# Reshaping a minibinder against ribonuclease VapC

The binder in this study covered a patch of ribonuclease VapC, from Actinomycetes, where two helices end and run into loops. One helix and its loop are rich in aspartate and glutamate. The other presents an arginine between a valine and a leucine, and a further helix adds tryptophan to the site.

The target sequence: MIVVDANVLIAWWTPGDRHADLAAEILDTEDDLILHPVTLAETLVWPVREGREDEAVQDIVRLGIDRHVPLLDEPLDVARLRGTTKLRLPDAYVLATSIELNATLATFDPRLADAARERGVAVVGA

The starting design, a helical minibinder of 68 residues: QSVKATMQGYRALVRQLPPDQRREMRELFRSLSLEQVVATAPVLRLAREGGDPDAVFAAFRARVRALQ

Predicted starting complex, target first:
Amino acid sequence: MIVVDANVLIAWWTPGDRHADLAAEILDTEDDLILHPVTLAETLVWPVREGREDEAVQDIVRLGIDRHVPLLDEPLDVARLRGTTKLRLPDAYVLATSIELNATLATFDPRLADAARERGVAVVGA
Amino acid sequence: QSVKATMQGYRALVRQLPPDQRREMRELFRSLSLEQVVATAPVLRLAREGGDPDAVFAAFRARVRALQ
Repeated sequence: MIVVDANVLIAWWTPGDRHADLAAEILDTEDDLILHPVTLAETLVWPVREGREDEAVQDIVRLGIDRHVPLLDEPLDVARLRGTTKLRLPDAYVLATSIELNATLATFDPRLADAARERGVAVVGA
Repeated sequence: QSVKATMQGYRALVRQLPPDQRREMRELFRSLSLEQVVATAPVLRLAREGGDPDAVFAAFRARVRALQ
């Protein structure tokens, strides 16, 4: 079970990105991928700005990713992470999801990776 | 066949292919509509069932061409 950060999907979409090959490897070989709705929204910002959001949504649907359904305590969990780290709000959602599911976190962000490892979350990508 | 089940077959095949064929496979798969993705499910399921990866990839390529 792998929770996917937005920068993995963005690197996957970006030919020539230094992480594009590793992103493709993760997305093409891992069957148990989880995507939070906040991460999905973050991922779609640039496609929307370029008028390519329909293509981007189709790409994500093709991945067969399980959409995360948060528990009632998620806002408190996210607030605790924000109160004890310098993570951005979207990163706190991703980390909270990884902790809730006892899942590996896929990210290229070293700050998010460090925060995850400090909390016993396995990381791929960074 | 759902998209998720089709993708499980896709990933089973990709794990067995060399890097240049993985890139071609990805490009072919991304060219398909969602309906067409589901139509490849019978071919891709063979990769989960012990099918020869070169034979399954050849069959997948032919199926994609027929759908387009």

All structures and binding outcomes described here were predicted by computer, and none was measured. A script chose the substitutions, and each mutant was built on and compared with the best design so far, called the baseline.

## Helices 1 and 2 along the target's helix ends

Binding was first evaluated for K4M/R26G, which hurt predicted affinity. In the starting design, K4 on binder helix 1 formed a salt bridge with target D66. R26 on helix 2 formed another with target D28 and also lay against target A24. The mutant could not be placed reliably on the target. Neither new residue carries a charge, and glycine also tends to loosen a helix, so either substitution could have been responsible.

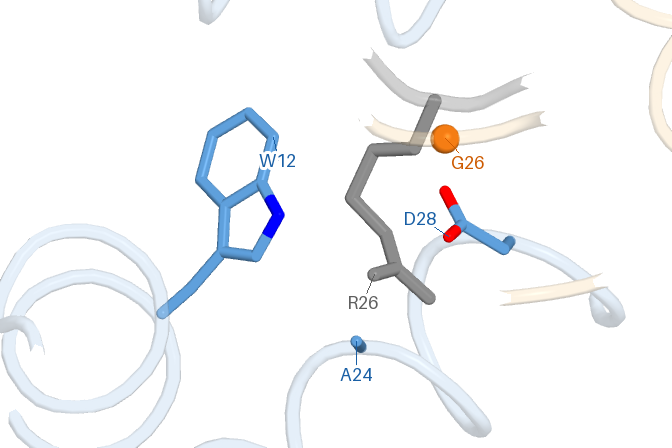
R26G near target W12, A24 and D28, with the old side chain in gray, the new one in orange and the target's residues in blue. The close-ups each come from a single predicted structure, whose polar contacts are dashed; the discussion ignores those that don't recur across predictions.

Under M7N, the computed affinity moved upward. The methionine on helix 1 had simply rested against target L63. Asparagine kept that contact, reached target G64, and hydrogen-bonded to the backbone of target R62 and L63. The last turn of a helix leaves backbone carbonyls without their usual partners, which probably made a hydrogen-bond donor useful here. Binder V3 also gained contact with target V61, while binder R11 lost its salt bridge to target D31. M7N became part of the baseline.

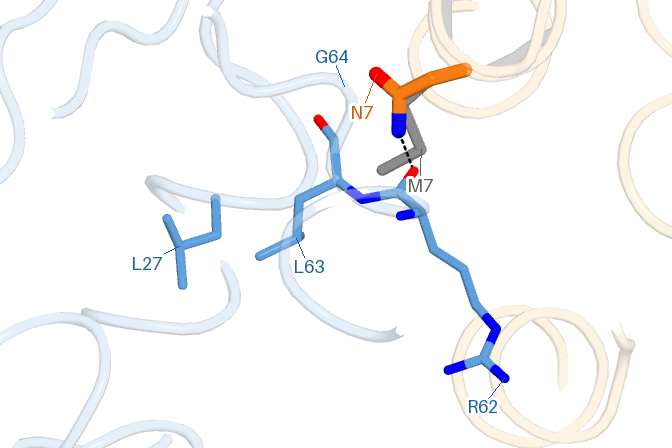
M7N beside target L27, R62, L63 and G64.

The binder bearing K4R/Y10F was predicted to underperform the baseline by a wide margin. On helix 1, K4 had paired with target D66, and Y10 had hydrogen-bonded to target D28. Arginine keeps the charge in a different shape, while phenylalanine removes the tyrosine hydroxyl. No dependable bound structure emerged to show which change mattered.

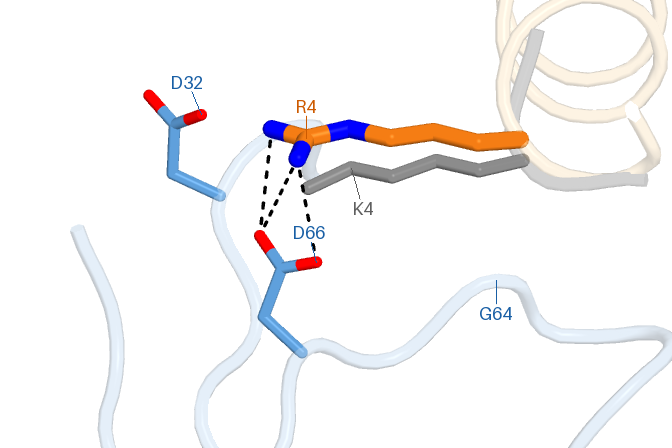
K4R with target D32, G64 and D66.

When R11E was assessed, the binder fell far below the baseline in predicted binding. From helix 1, R11 had donated hydrogen bonds to the backbone of target L27, E30 and L63. Glutamate cannot do the same, and it brings a negative charge to an already acidic stretch. That mismatch plausibly explains why the mutant's position on the target became uncertain.

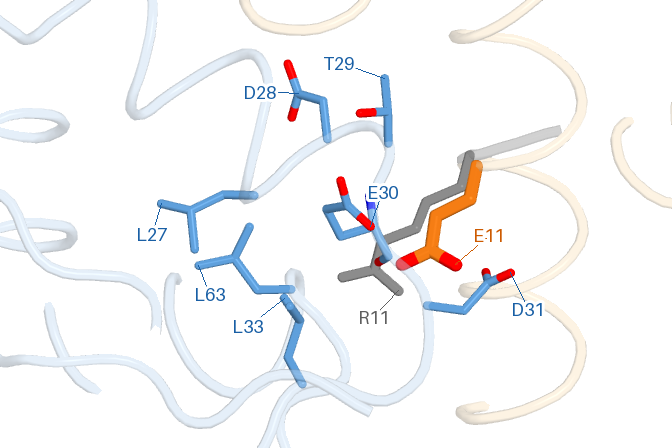
R11E, laid onto the earlier design's pose, among target L27, D28, T29, E30, D31, L33 and L63.

R26N made modelled binding much weaker and left no convincing arrangement of the complex. Here the helix 2 arginine was changed alone. Asparagine is polar but short and neutral, so it probably could replace neither the salt bridge to target D28 nor the contact with target A24.

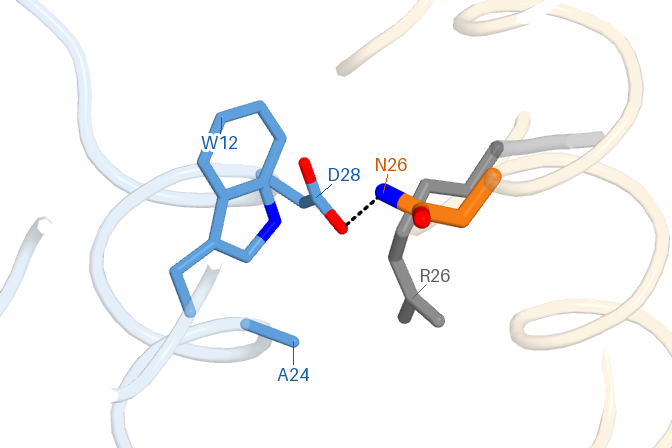
R26N near target W12, A24 and D28.

With R11N/R30E swapped in, the design ended up a far weaker binder in the prediction. R11 had supplied its hydrogen bonds to the target backbone, while R30 on helix 2 had leaned on target W12 and formed a salt bridge with target D59. The mutant had no well-defined binding mode. Removing two positive charges and adding a negative one likely suited this acidic surface poorly, though the share of each substitution is unknown.

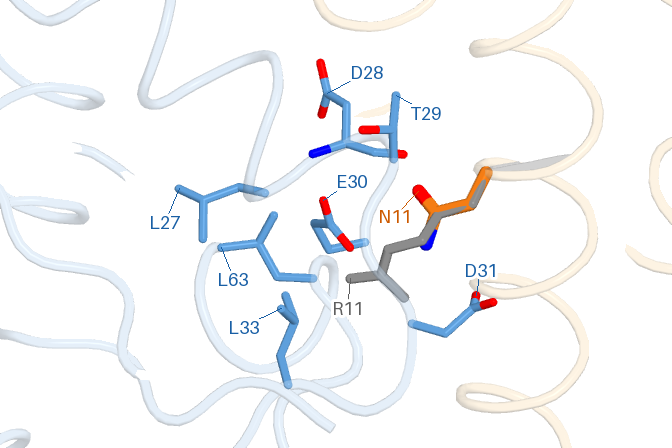
R11N, superimposed on the earlier design's pose, with target L27 through D31, L33 and L63.

## Around target D28 and the backbone of R62 and L63

Binding was evaluated for V14A/F29Y, which greatly helped the predicted affinity. V14 on helix 1 had only grazed target D28 and T29, whereas the smaller alanine settled against D28. On helix 2, tyrosine kept the phenylalanine's ring contact with target R62 and added a hydrogen bond to that residue's backbone.

Alanine may have allowed a closer fit while the hydroxyl supplied another donor to the helix end, but this mutant alone could not divide the credit. Both substitutions were carried forward alongside M7N.

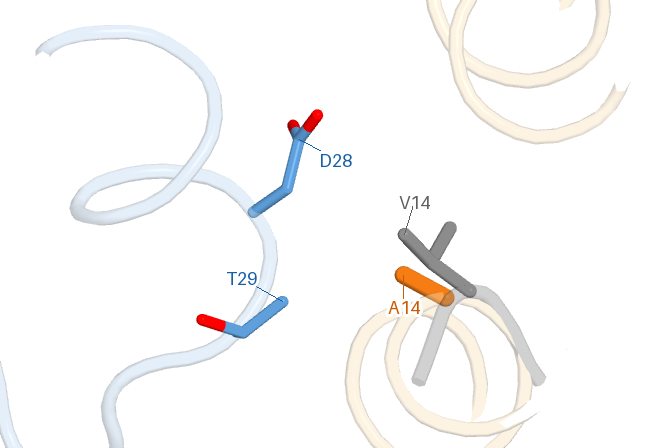
V14A facing target D28 and T29.

Under R22H/Y29R, both on helix 2, the expected affinity dropped sharply. R22 had made only glancing contact with the target, and histidine gained a hydrogen bond to target E25. Arginine at position 29 still bonded to the backbone of target R62 but lost the packing that the ring had provided. Binder N7 also lost its packing against target L63 and G64, and binder Y10 its hydrogen bond to target D28. The new bond apparently could not offset a looser fit elsewhere.

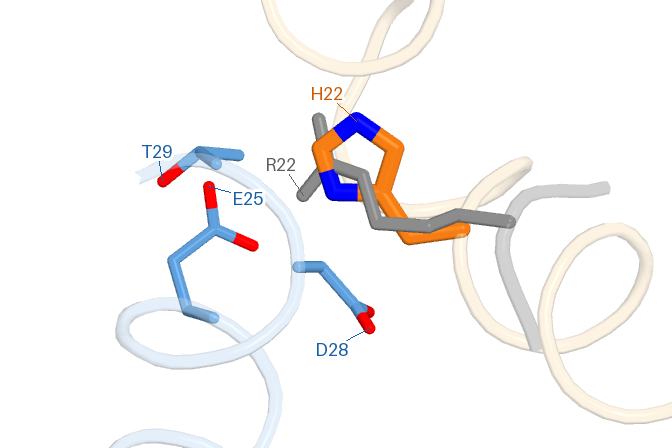
R22H beside target E25, D28 and T29.

The binder bearing N7K outperformed the baseline in predicted binding. In that baseline, the asparagine had hydrogen-bonded to the backbone of target R62. Lysine bonded instead to the backbone of target L27 and L63, while staying against L63 and G64. Its long, positively charged side chain thus linked both helix ends, a likely reason for the gain. Binder R11 gave up its backbone bonds to target L27 and E30 and came to lie against target T29 and D31. The baseline now carried K7, A14 and Y29.

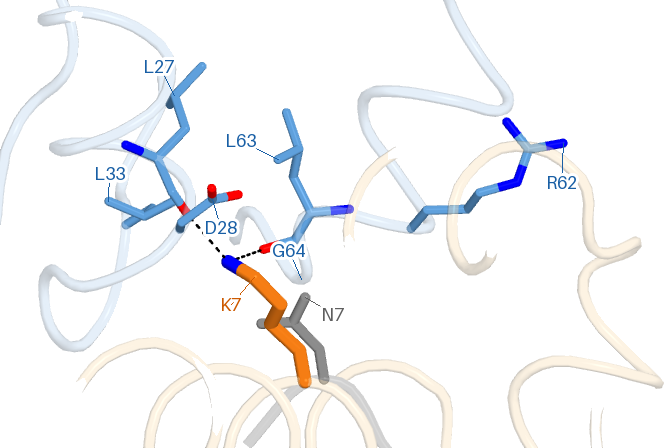
N7K among target L27, D28, L33, R62, L63 and G64.

## The binder's loop and helix 3

When V37R was assessed, the binder was computed to underperform the baseline badly. V37 on helix 3 had sat against target R62, and the mutant yielded no trustworthy docked structure. A compact hydrophobic residue can rest along an arginine's carbon chain, whereas a second arginine would be expected to crowd and repel it.

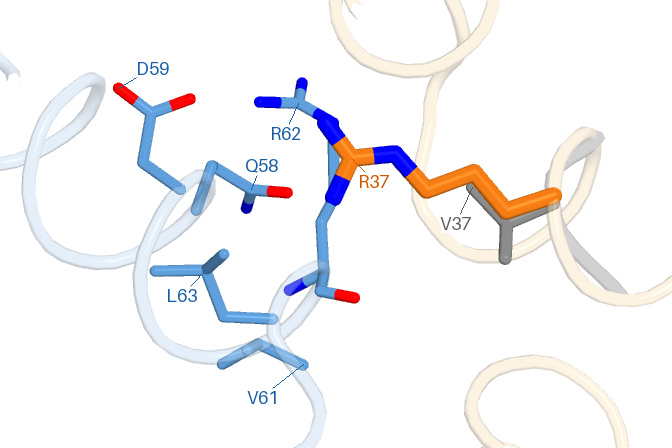
V37R, laid onto the earlier design's pose, near target Q58, D59, V61, R62 and L63.

L32F/L34E made predicted binding far weaker, and the binder's placement was again unresolved. L32, in the loop before helix 3, had hydrogen-bonded to target R62 through its own backbone, and L34 on helix 3 had touched target V61. Phenylalanine could in principle keep a backbone bond, although its bulk might shift the loop. Glutamate is a poor partner for a valine. Either effect may have contributed.

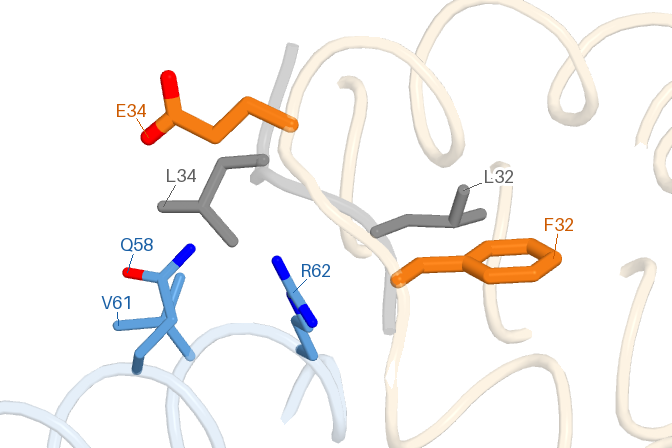
L34E and L32F with target Q58, V61 and R62.

## The face of helices 1 and 2, from target D28 to R62

With A14L swapped in, the design ended up with much weaker modelled binding. Leucine still touched target D28, but contacts disappeared along binder helix 1: K4 no longer packed against target D66, K7 against target G64, or R15 against target T29. The larger side chain may have acted as a wedge, which would fit alanine having sat more snugly here than valine.

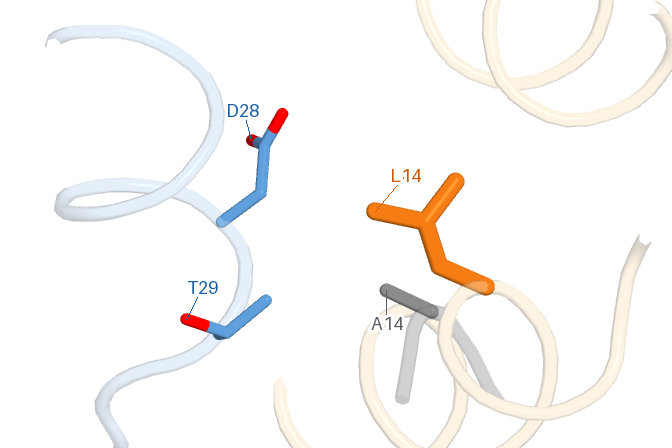
A14L facing target D28 and T29.

Binding was evaluated for Y29F, which hurt the computed affinity. This reversion removed only the hydroxyl. The ring stayed against target R62, but the hydrogen bond to its backbone vanished, and new bonds from binder R11 to the backbone of target E30 and L63 did not make up the difference. The hydroxyl therefore seems to have contributed in its own right, though it need not explain the whole gain from V14A/F29Y.

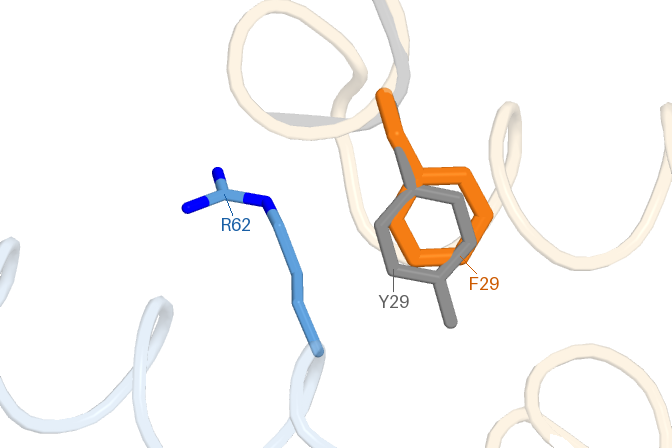
Y29F beside target R62.

Under Y10W/L34M, predicted affinity moved steeply downward. Tryptophan remained against target D28 without the tyrosine's hydrogen bond, while methionine on helix 3 spread beyond target V61 to Q58 and R62. Meanwhile, binder K7 lost its bonds to the backbone of target L27 and L63, and binder A14 lost touch with target D28. The larger ring may have displaced helix 1, although the methionine cannot be ruled out.

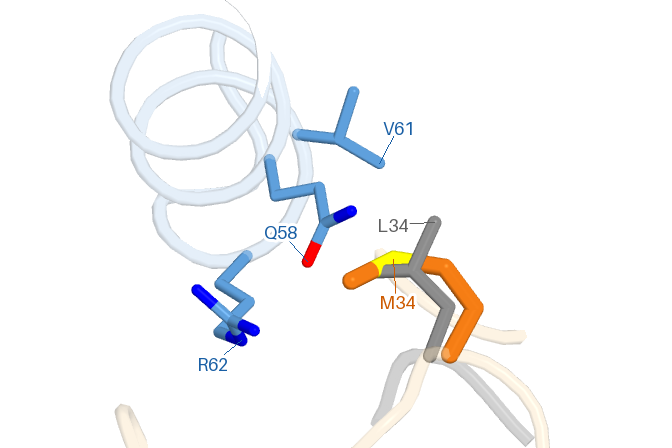
L34M with target Q58, V61 and R62.

The binder bearing K7R/Y10F underperformed the baseline in the prediction. Arginine preserved the lysine's backbone bonds and added a salt bridge to target D28, and binder R11 regained bonds to the backbone of target L27 and E30. Phenylalanine stayed against target D28 but could not hydrogen-bond to it. Binder V3 also lost contact with target R62, as did binder R22 with target D28. The missing hydroxyl is a possible cause, but these mixed changes do not clearly explain the result.

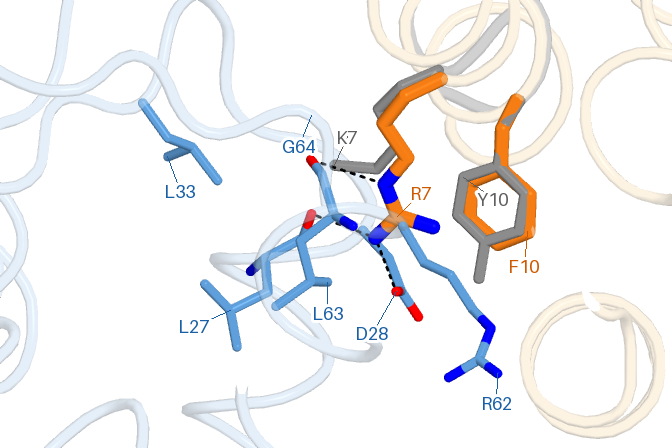
K7R and Y10F among target L27, D28, L33, R62, L63 and G64.

## The target's acidic helix and loop

When R26V was assessed, the binder's expected affinity fell far short of the baseline, with no reliable bound geometry. Valine cannot form the arginine's salt bridge to target D28, and its branched shape is less suited to a helix. Together with R26N and the mutant containing R26G, this suggested that the position depends on length and positive charge.

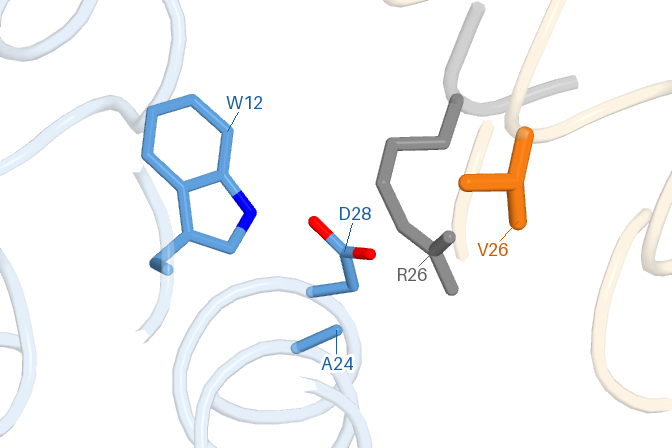
R26V near target W12, A24 and D28.

Y10F/A14Y made computed binding much weaker. Both positions left target D28: F10 moved to target T29, and Y14 lay against target E25 and T29, hydrogen-bonding to E25. Binder K7 and Q8 found new partners in the target's acidic loop, while binder V3 lost target V61 and R62, and binder K4 lost its packing against target D66. Helix 1 appears to have shifted. Bulk at position 14 is a plausible cause, as with A14L, though Y10F may have added to it.

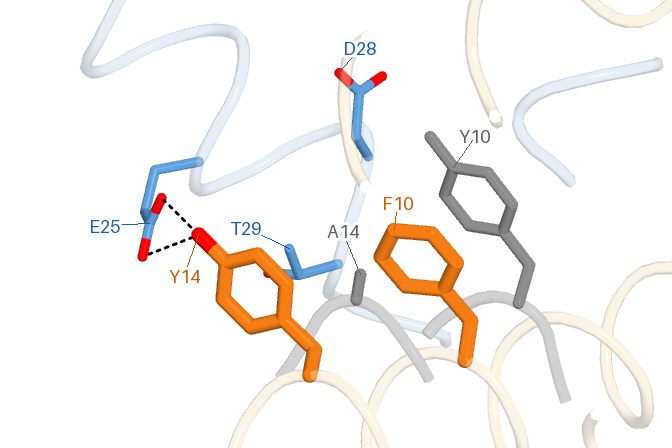
A14Y and Y10F beside target E25, D28 and T29.

With R11Y swapped in, the design ended up a far weaker predicted binder. Tyrosine covered the same target residues as arginine, T29, E30 and D31, but made no salt bridge to D31. Binder K7 also lost contact with target G64, and binder R15 its hydrogen bond to the backbone of target T29. In line with the glutamate and asparagine mutants, covering this loop without a positive charge seemed insufficient.

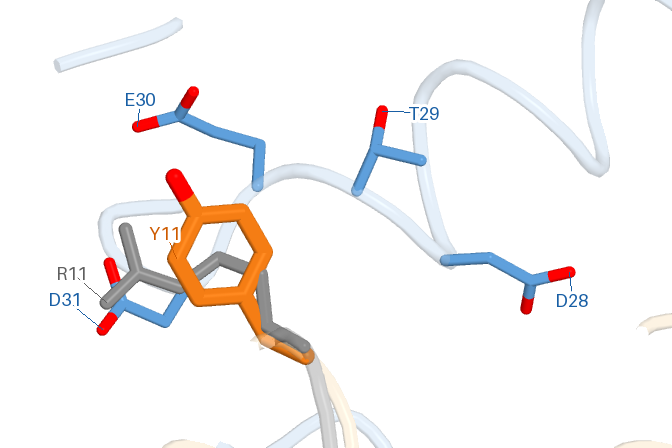
R11Y against target D28, T29, E30 and D31.

## The interface as a whole

The best design was the one produced by N7K, which differed from the start by M7K/V14A/F29Y. It was predicted to bind far better than the starting design, and its interface was modelled with confidence.

Its sequence: QSVKATKQGYRALARQLPPDQRREMRELYRSLSLEQVVATAPVLRLAREGGDPDAVFAAFRARVRALQ

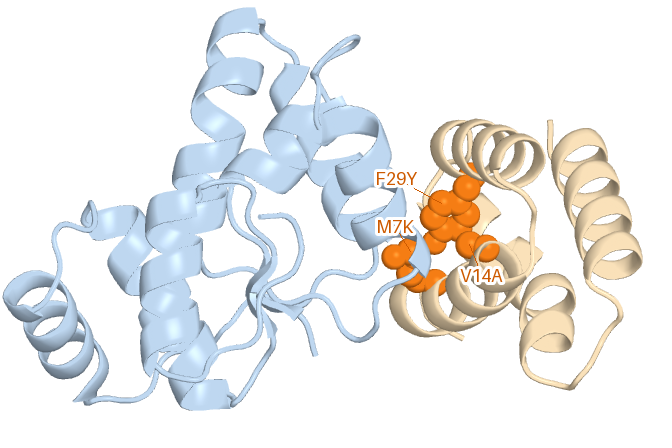
The whole final complex, with the target in pale blue, the binder in pale orange and the side chains changed by M7K/V14A/F29Y as orange spheres.

The predictions favored a binder that offers hydrogen-bond donors to the backbone at the target's helix ends. At binder position 7, asparagine improved on methionine, and lysine did better still, reaching both target L27 and L63. At position 29, the preferred residue was tyrosine, with its ring against target R62 and its hydroxyl bonded to the backbone.

Along the acidic stretch, they favored long, positive side chains. The clearest cases were binder R26 opposite target D28 and binder R11 at the loop around target D31. Position 14 did best with a small alanine. Binder Y10, K4 and R30, paired respectively with target D28, D66 and D59, also look worth keeping, although they were changed only alongside other residues. On helix 3, the preference was for hydrophobic side chains: V37 against target R62 and, less certainly, L34 against target V61.

By these predictions, the things to avoid are removing the positive charge at binder position 11 or 26, pointing acidic residues at the acidic surface, adding bulk at 14, dropping the hydroxyl at 29, and setting an arginine at 37 against the target's own R62.